# Substitutions in a minibinder against a DUF1971 protein

The target was a DUF1971 domain-containing protein, possibly represented here by a single domain. Its site spanned several strands, a short helix and neighboring loops, combining nonpolar side chains, lysines and exposed backbone.

Target sequence: MNKFLSRMEKDLVCYKKMPLWSGRVPDGFKCKHNTKVGTWAKLEIYKGSLDFAFLTDKGEITEQFTFTKENQPPFIEPQKWHKIVSCSDDIECQLSFYHKEKAEPQQ

Starting binder, a helical design of 92 residues: GPEERRRLARERARELIRELLATFTPEEIEEARDPDFRNSPFAELKRIVEDAARGDRSARERFRELRERARGYRQAEFHYIFELLEEVFRLQ

Modelled complex:
């Protein structure tokens, strides 16, 4: 049973999806970056491998992982600093951005 | 052939621009046109997308200039838009 799907935020809605990256990832994602308030990111790996790091404000690595199709990255929470350290030459992956479904206005 | 490949590439470029425009909220469009954001790289990037969609020939040059001005910009959504627009200009 894939409990990972049941742990996804049920109210997350994808609102932007990048084209598939094949053989490389864009240079901007290899530098320290984050998402704005209220935006989750999901990087899905279809082929190859990708080295990924979470960072402090000052750019120090706090955690580092090797992700593959069999070991997918989690949703990246809003404003969390990170970067792609490197990737294999055969990388195939796709980045998407999510926000929470809008709550109805309170009276 | 080469002519068909060029035609398909232009169609894909137009598709990418339509996708980008569809992701802009009214607030983002208003911000991009606001004089207070005249010098914002993010606002300029959005203006370049709109102008490229209209076939404004200055858009490519302004994009090239923006790349140098915006080195080190830290927001993932900026890079999302930037990468798609780079692909648009590569296909054209």
């Amino acid at each position: 049973m894939n409990k990972f799907l049941s742990r996804m935020e049920k109210d997350l809605v994808c609102y932007k999806k990048m084209p598939l990256w094949s053989g490389r990832v864009p240079d901007g994602f290899k530098c320290k970056h984050n998402t704005k308030v209220g935006t989750w990111a999901k990087l899905e790996i279809y082929k190859g491998s990708l080295d990924f790091a979470f960072l402090t404000d000052k750019g120090e690595i706090t955690e580092q992982f090797t992700f593959t199709k069999e070991n997918q990255p989690p949703f990246i929470e809003p404003q969390k600093w990170h970067k792609i350290v490197s990737c294999s030459d055969d990388i195939e992956c796709q980045l998407s951005f999510y926000h929470k479904e809008k709550a109805e206005p309170q009276q | 052939g080469p002519e068909e490949r060029r035609r398909l590439a232009r169609e894909r470029a137009r598709e990418l621009i339509r996708e980008l425009l569809a992701t802009f909220t009214p607030e983002e469009i208003e911000e991009a046109r606001d004089p207070d954001f005249r010098n914002s790289p993010f606002a300029e990037l959005k203006r370049i997308v709109e102008d490229a969609a209209r076939g404004d020939r200055s858009a490519r040059e302004r994009f090239r200039e923006l790349r140098e001005r915006a080195r080190g910009y830290r927001q993932a959504e900026f890079h999302y838009i930037f990468e798609l627009l780079e692909e648009v200009f590569r296909l054209q």

All structures and binding outcomes here were computed, and none was tested by experiment. Each candidate was made from the current lead, the best design up to that point, and compared with it.

At the start, the binder's fifth helix lay across the target's K16, M18, P19, F29 and F97. The backbone of binder R74 and A76 hydrogen-bonded to that of target N34.

## E28F

E28F, in the binder's second helix, lowered computed binding. The glutamate had formed a salt bridge with target K36, which phenylalanine cannot do. The candidate could not be placed reliably on the target, so the lost charge pair was only a plausible cause.

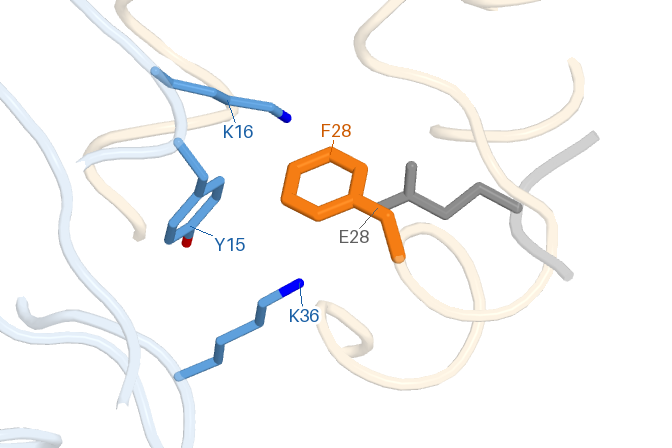
E28F overlaid on the earlier pose near target Y15, K16 and K36, with the old side chain gray, the new one orange and target residues blue. In every panel, a dashed line is a polar contact in that particular model; the text goes by what most predictions agree on, which may be fewer bonds.

## T23R, R74H and E77F

Together, T23R, R74H and E77F were expected to hurt binding. Binder T23, in the first helix, had rested against target K16, and loop residue R74 against W81. E77, in the fifth helix, had formed salt bridges with target K16 and K36. Removing that acid while adding an arginine near K16 may have been unfavorable, but the candidate's position was too uncertain to tell.

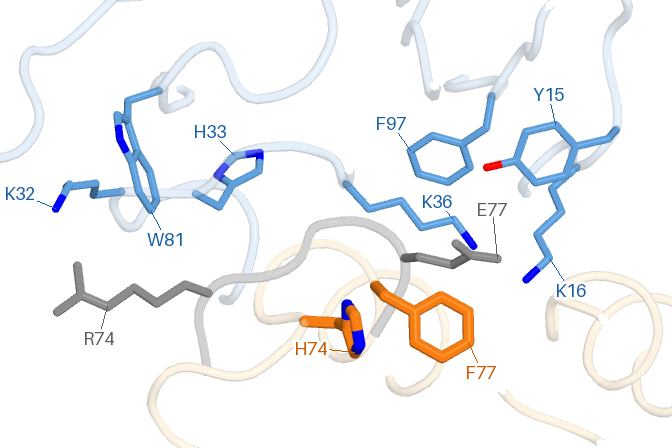
R74H and E77F overlaid on the earlier pose near target Y15, K16, K36 and W81.

## Y80A

Computed binding went up with Y80A, in the fifth helix. The tyrosine had lain against target K16, M18 and F97, while alanine touched M18 and F29. A small side chain may have let the helix settle better on this nonpolar patch, although binder E77 lost its salt bridge to K36. Y80A was carried forward.

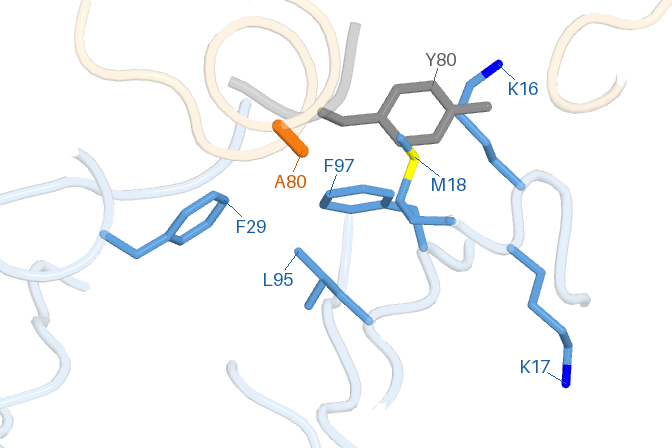
Y80A beside target K16, M18, F29 and F97.

## A76S

A76S, near the start of the fifth helix, sent computed binding sharply down. Alanine had touched target F97 while its backbone paired with N34. The serine candidate had no dependable bound arrangement, and the old contacts did not explain so large a response to an added hydroxyl.

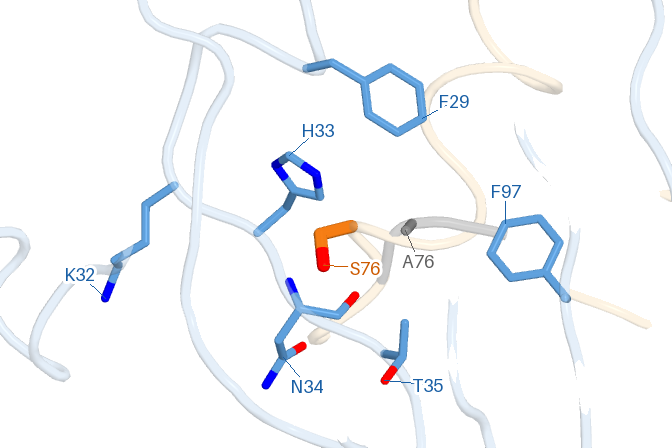
A76S overlaid on the earlier pose near target H33, N34, T35 and F97.

## Q75D

Q75D, in the loop before the fifth helix, was expected to help. Glutamine had simply leaned on target K36, whereas aspartate hydrogen-bonded to its backbone, and binder E77 regained its salt bridge to that lysine. A short acidic side chain probably suited this positively charged edge. The candidate became the current lead.

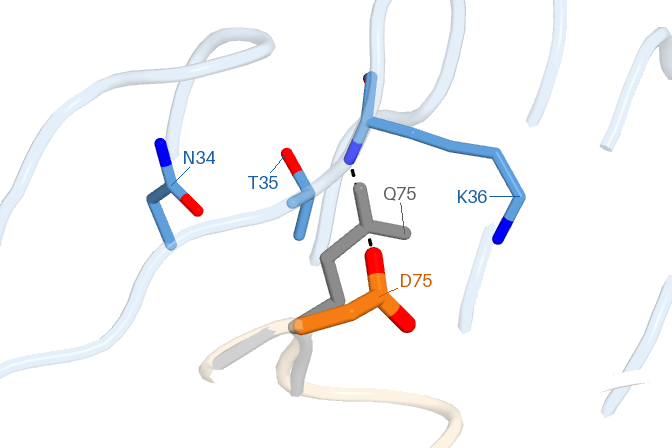
Q75D beside target N34, T35 and K36.

## F42Y, D75R and E77Q

Combining F42Y, D75R and E77Q caused a steep fall in computed binding. Binder F42, in the third helix, had only grazed target K36. D75 had bonded to the K36 backbone, and E77 had engaged Y15, F97, K16 and K36. No trustworthy complex emerged. Losing both acids and placing arginine beside lysines was a likely cause, though the substitutions were not separated.

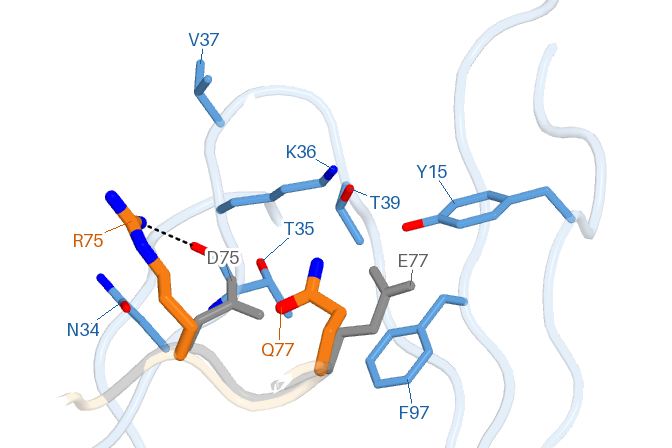
E77Q and D75R near target Y15, N34, K36 and F97.

## L20V, R74F and I81M

L20V, R74F and I81M left computed binding about level. In the first helix, valine gave up leucine's faint contact with target M18. Phenylalanine at binder position 74 kept the backbone bond to N34 and the contact with W81, and methionine at 81, in the fifth helix, touched K16 as isoleucine had. With the main contacts preserved, the current lead stayed.

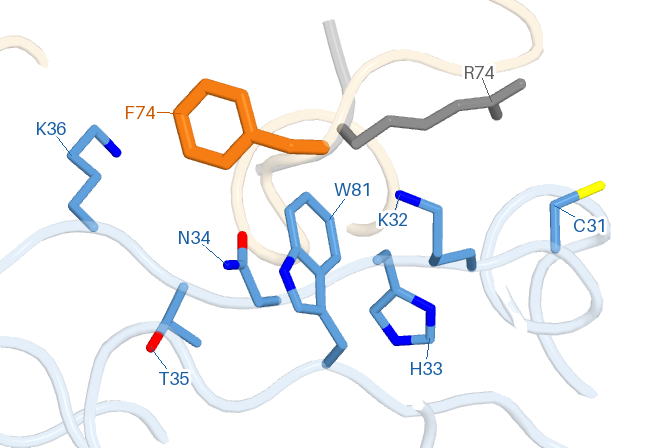
R74F beside target K32, H33, N34 and W81.

## A76S with D75 present

A76S, now made on a lead containing D75, raised computed binding. Serine retained the backbone pairing with target N34 and the contact with F97, and added a hydrogen bond to the N34 backbone. Binder E83 also gained a bond to the backbone of target G28, which H79 stopped touching.

Only Q75D distinguished this candidate from the earlier serine one. Aspartate may have steadied the loop enough for the hydroxyl to be useful, though the contacts did not establish that. A76S was kept.

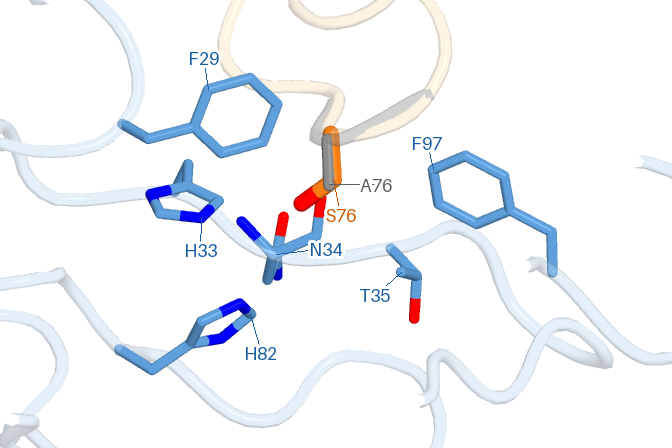
A76S beside target H33, N34, T35 and F97.

## H79L and E83N

The fifth-helix pair H79L and E83N was expected to improve binding. Histidine had touched target F29, and leucine reached both F29 and H33, plausibly a better nonpolar fit against those rings. Asparagine stayed against target P26 but lacked glutamate's bond to G28, and binder R74 lost contact with W81. Neither substitution could be credited alone, and both were carried forward.

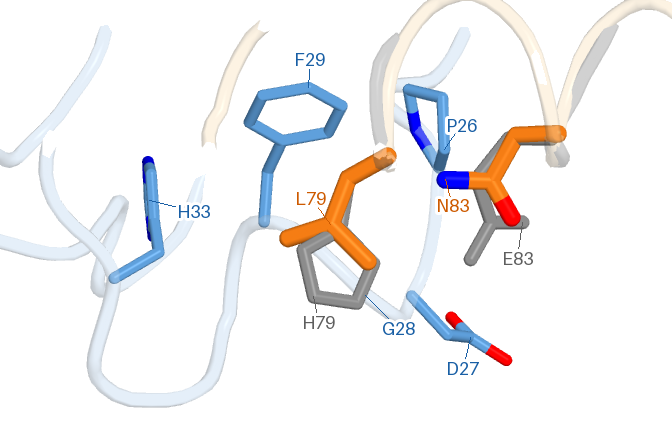
E83N and H79L beside target P26, G28, F29 and H33.

## D36A

D36A made no appreciable difference to computed binding. Neither side chain at this binder loop position held a lasting contact with the target, which probably explained the indifference. It was not adopted.

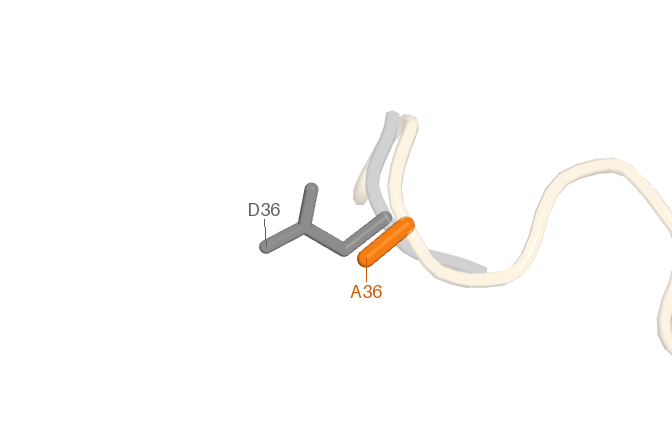
D36A, with no target residue close enough to be drawn.

## D75A and E77H

With D75A and E77H, computed binding dropped heavily. In the current lead, D75 formed a salt bridge with target K36, while E77 formed one with K16 and hydrogen-bonded to Y15. The candidate's placement was unreliable, but removing both negative charges presumably left these lysines poorly matched.

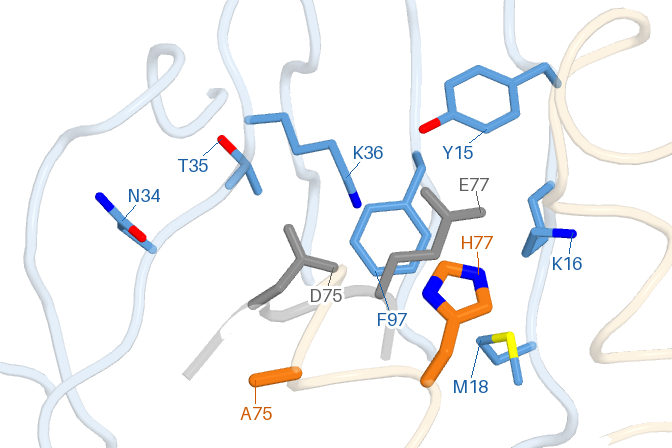
E77H and D75A overlaid on the earlier pose near target Y15, K16, K36 and F97.

## E19Q and I81H

Computed binding held roughly steady with E19Q and I81H. Glutamine, in the first helix, sat more closely against target P19, and histidine made fuller contact with K16 and M18 than isoleucine had. Other contacts formed nearby, but binder S76 lost target F97 and A80 lost F29. The gains and losses may have canceled, and the current lead was retained.

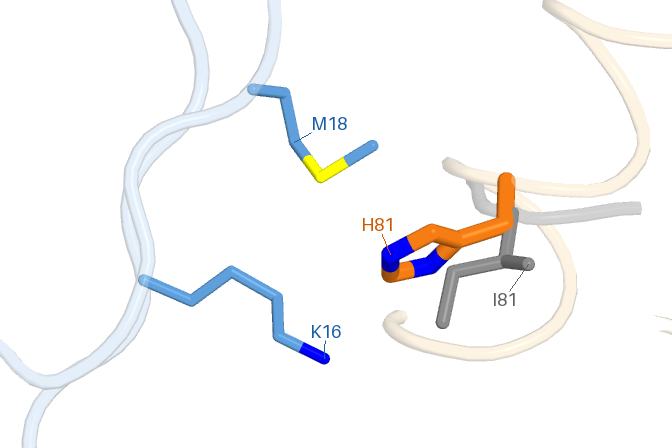
I81H beside target K16 and M18.

## E77D

E77D was expected to hurt binding badly. Aspartate kept the hydrogen bond to target Y15, but formed its salt bridge with K36 instead of K16 and no longer touched F97. Binder R74 also lost its backbone bond to N34. Since the charge was unchanged, glutamate's extra methylene probably supplied the reach needed to make its contacts without disturbing the loop.

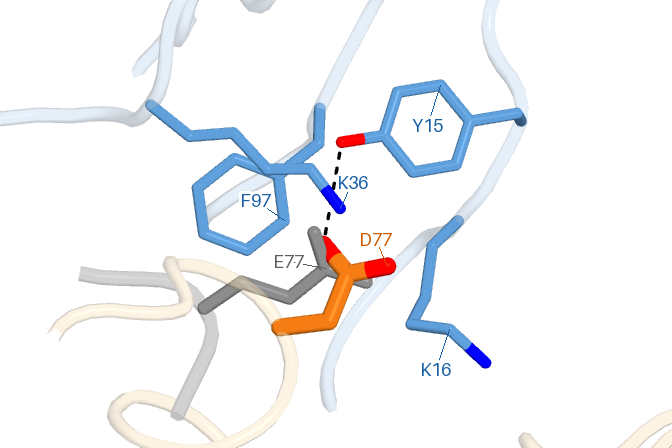
E77D beside target Y15, K16, K36 and F97.

## S76K

S76K drove computed binding far down. Serine had fitted against target F97 while bonding to the N34 backbone. A long, charged lysine was probably hard to accommodate there, although no credible bound structure was available to show it.

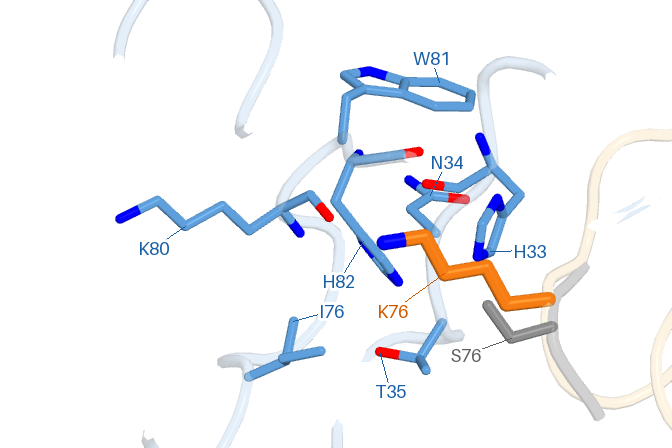
S76K overlaid on the earlier pose near target H33, N34, T35 and H82.

## P2R and I81H

P2R with I81H had little net effect on computed binding. Binder position 2, at the start of the first helix, made no persistent target contact with either residue. Histidine again lay against target K16 and M18, and again binder S76 lost F97 and A80 lost F29. Binder T23 gained contact with M18 but lost a backbone hydrogen bond to K16. This looked like another even exchange, and neither substitution was kept.

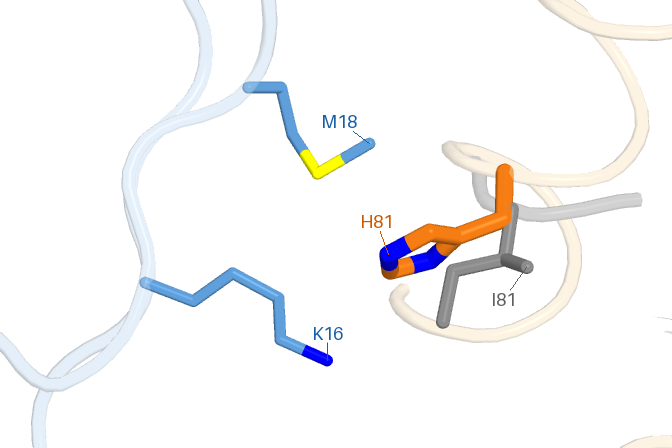
I81H beside target K16 and M18.

## S76N

A large loss in computed binding followed S76N. Asparagine kept the backbone pairing with target N34, touched H33, T35 and F97, and hydrogen-bonded to H82. However, serine's additional bond to N34 disappeared, and binder A80 came away from F29. The larger side chain may have shifted the helix, at a cost its new contacts did not repay.

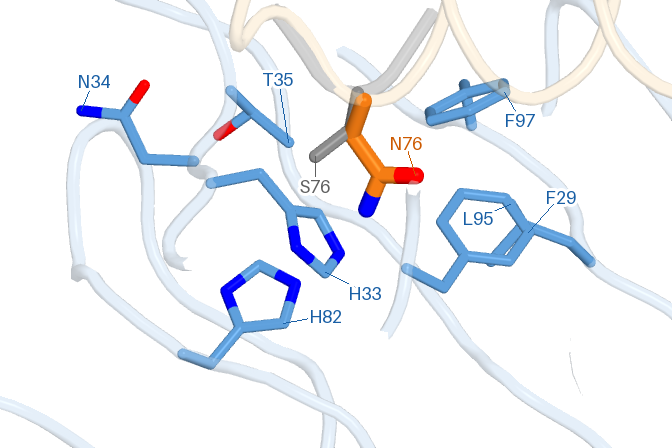
S76N beside target H33, N34, T35, H82 and F97.

## F42I, E77P and L79R

F42I, E77P and L79R were together expected to weaken binding greatly. Binder F42 had been marginal to the interface, but E77 had engaged target Y15, K16 and F97, and L79 had covered F29 and H33. Proline removed the acid and a backbone hydrogen-bond donor, while arginine brought charge to the aromatic patch. Either could have contributed, and the binder's position remained unresolved.

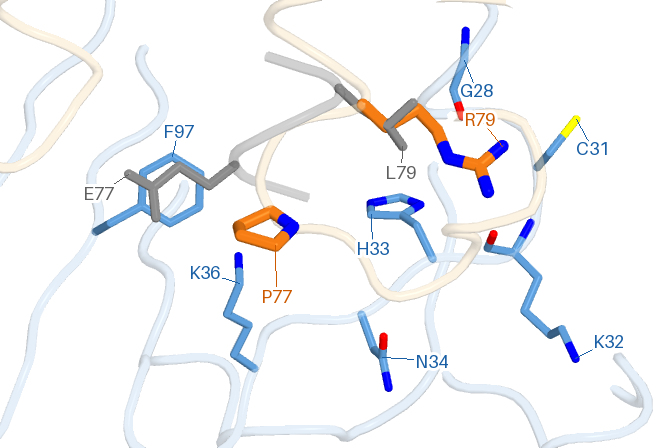
E77P and L79R overlaid on the earlier pose near target H33, N34, K36 and F97.

## R14A, E28D and R74T

Computed binding rose with R14A, E28D and R74T. Binder position 14, in the first helix, stayed out of steady contact, and D28 preserved the salt bridge that E28 now made with target K16. Threonine at 74 gave up arginine's contact with H33 and its bonds to the G28 and K32 backbone, but kept the N34 pairing and touched W81. Shedding positive charge may have suited this lysine-rich site, though no substitution was isolated. All three entered the current lead.

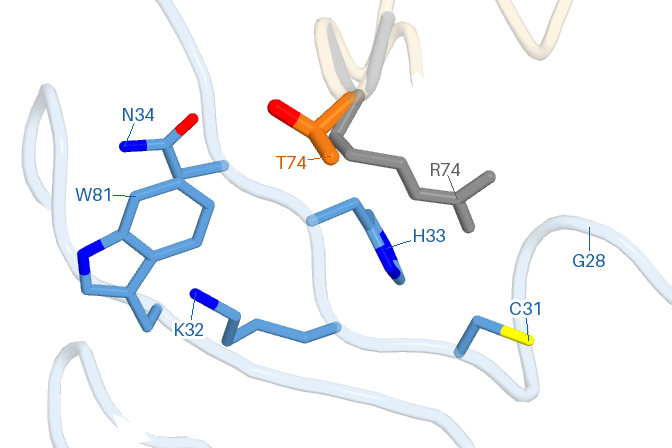
R74T beside target G28, K32, H33, N34 and W81.

## E19Q

On its own, E19Q left computed binding essentially unchanged. Glutamine rested against target P19, which glutamate had only brushed. That closer contact apparently added little, and the substitution was not retained.

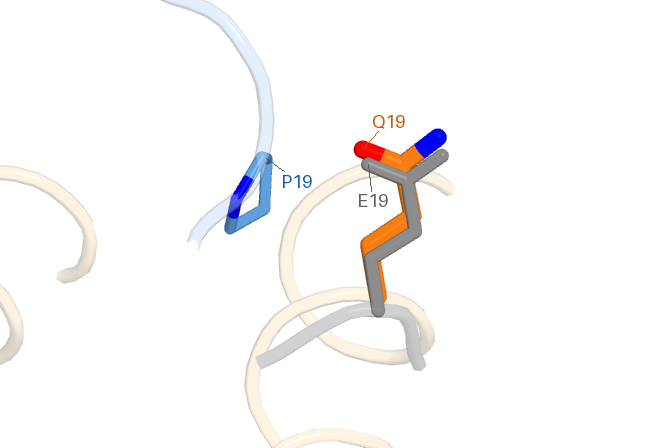
E19Q beside target P19.

## The final design

The best design carried R14A, E28D, R74T, Q75D, A76S, H79L, Y80A and E83N. Its predicted binding was far better than the starting binder's, and its interface was modelled with confidence.

Final sequence: GPEERRRLARERAAELIRELLATFTPEDIEEARDPDFRNSPFAELKRIVEDAARGDRSARERFRELRERARGYTDSEFLAIFNLLEEVFRLQ

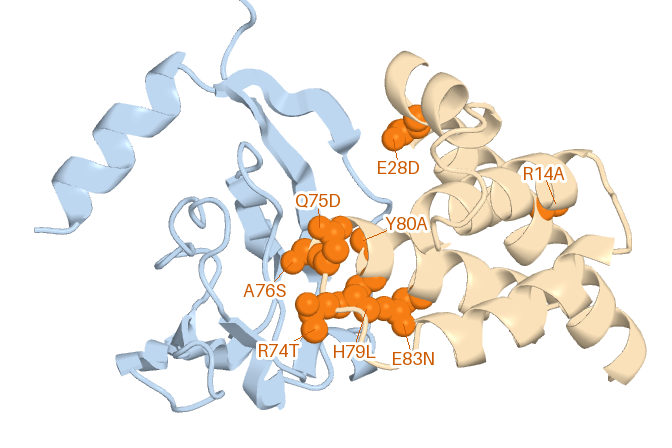
The final complex, with the target pale blue, the binder pale orange and side chains that differ from the start shown as orange spheres.

## What the predictions favored at this site

The predictions favored an interface carried by the binder's fifth helix and the loop before it. The backbone at binder positions 74 and 76 paired with target N34. Position 74 accepted varied side chains, but 76 needed a small one: serine was best once D75 was present, while asparagine and lysine were strongly disfavored.

Acidic residues suited the target's K16 and K36, with aspartate at binder position 75, glutamate at 77 and either acid at 28. Every candidate that replaced E77 fared worse, even the one with aspartate.

Against target M18, F29, H33 and F97, the preferred design offered a small alanine at 80 and a leucine at 79, the latter introduced alongside N83. Binder T23 against K16 and M18, N83 against P26, L84 against P19 and a salt bridge from E87 to R24 completed the interface. Changes at binder positions 19, 36 and 81 offered little. The predictions argued for avoiding bulk at 76 and 80, loss of the acids facing the lysines, and extra contacts gained at the expense of the N34 hydrogen bonds.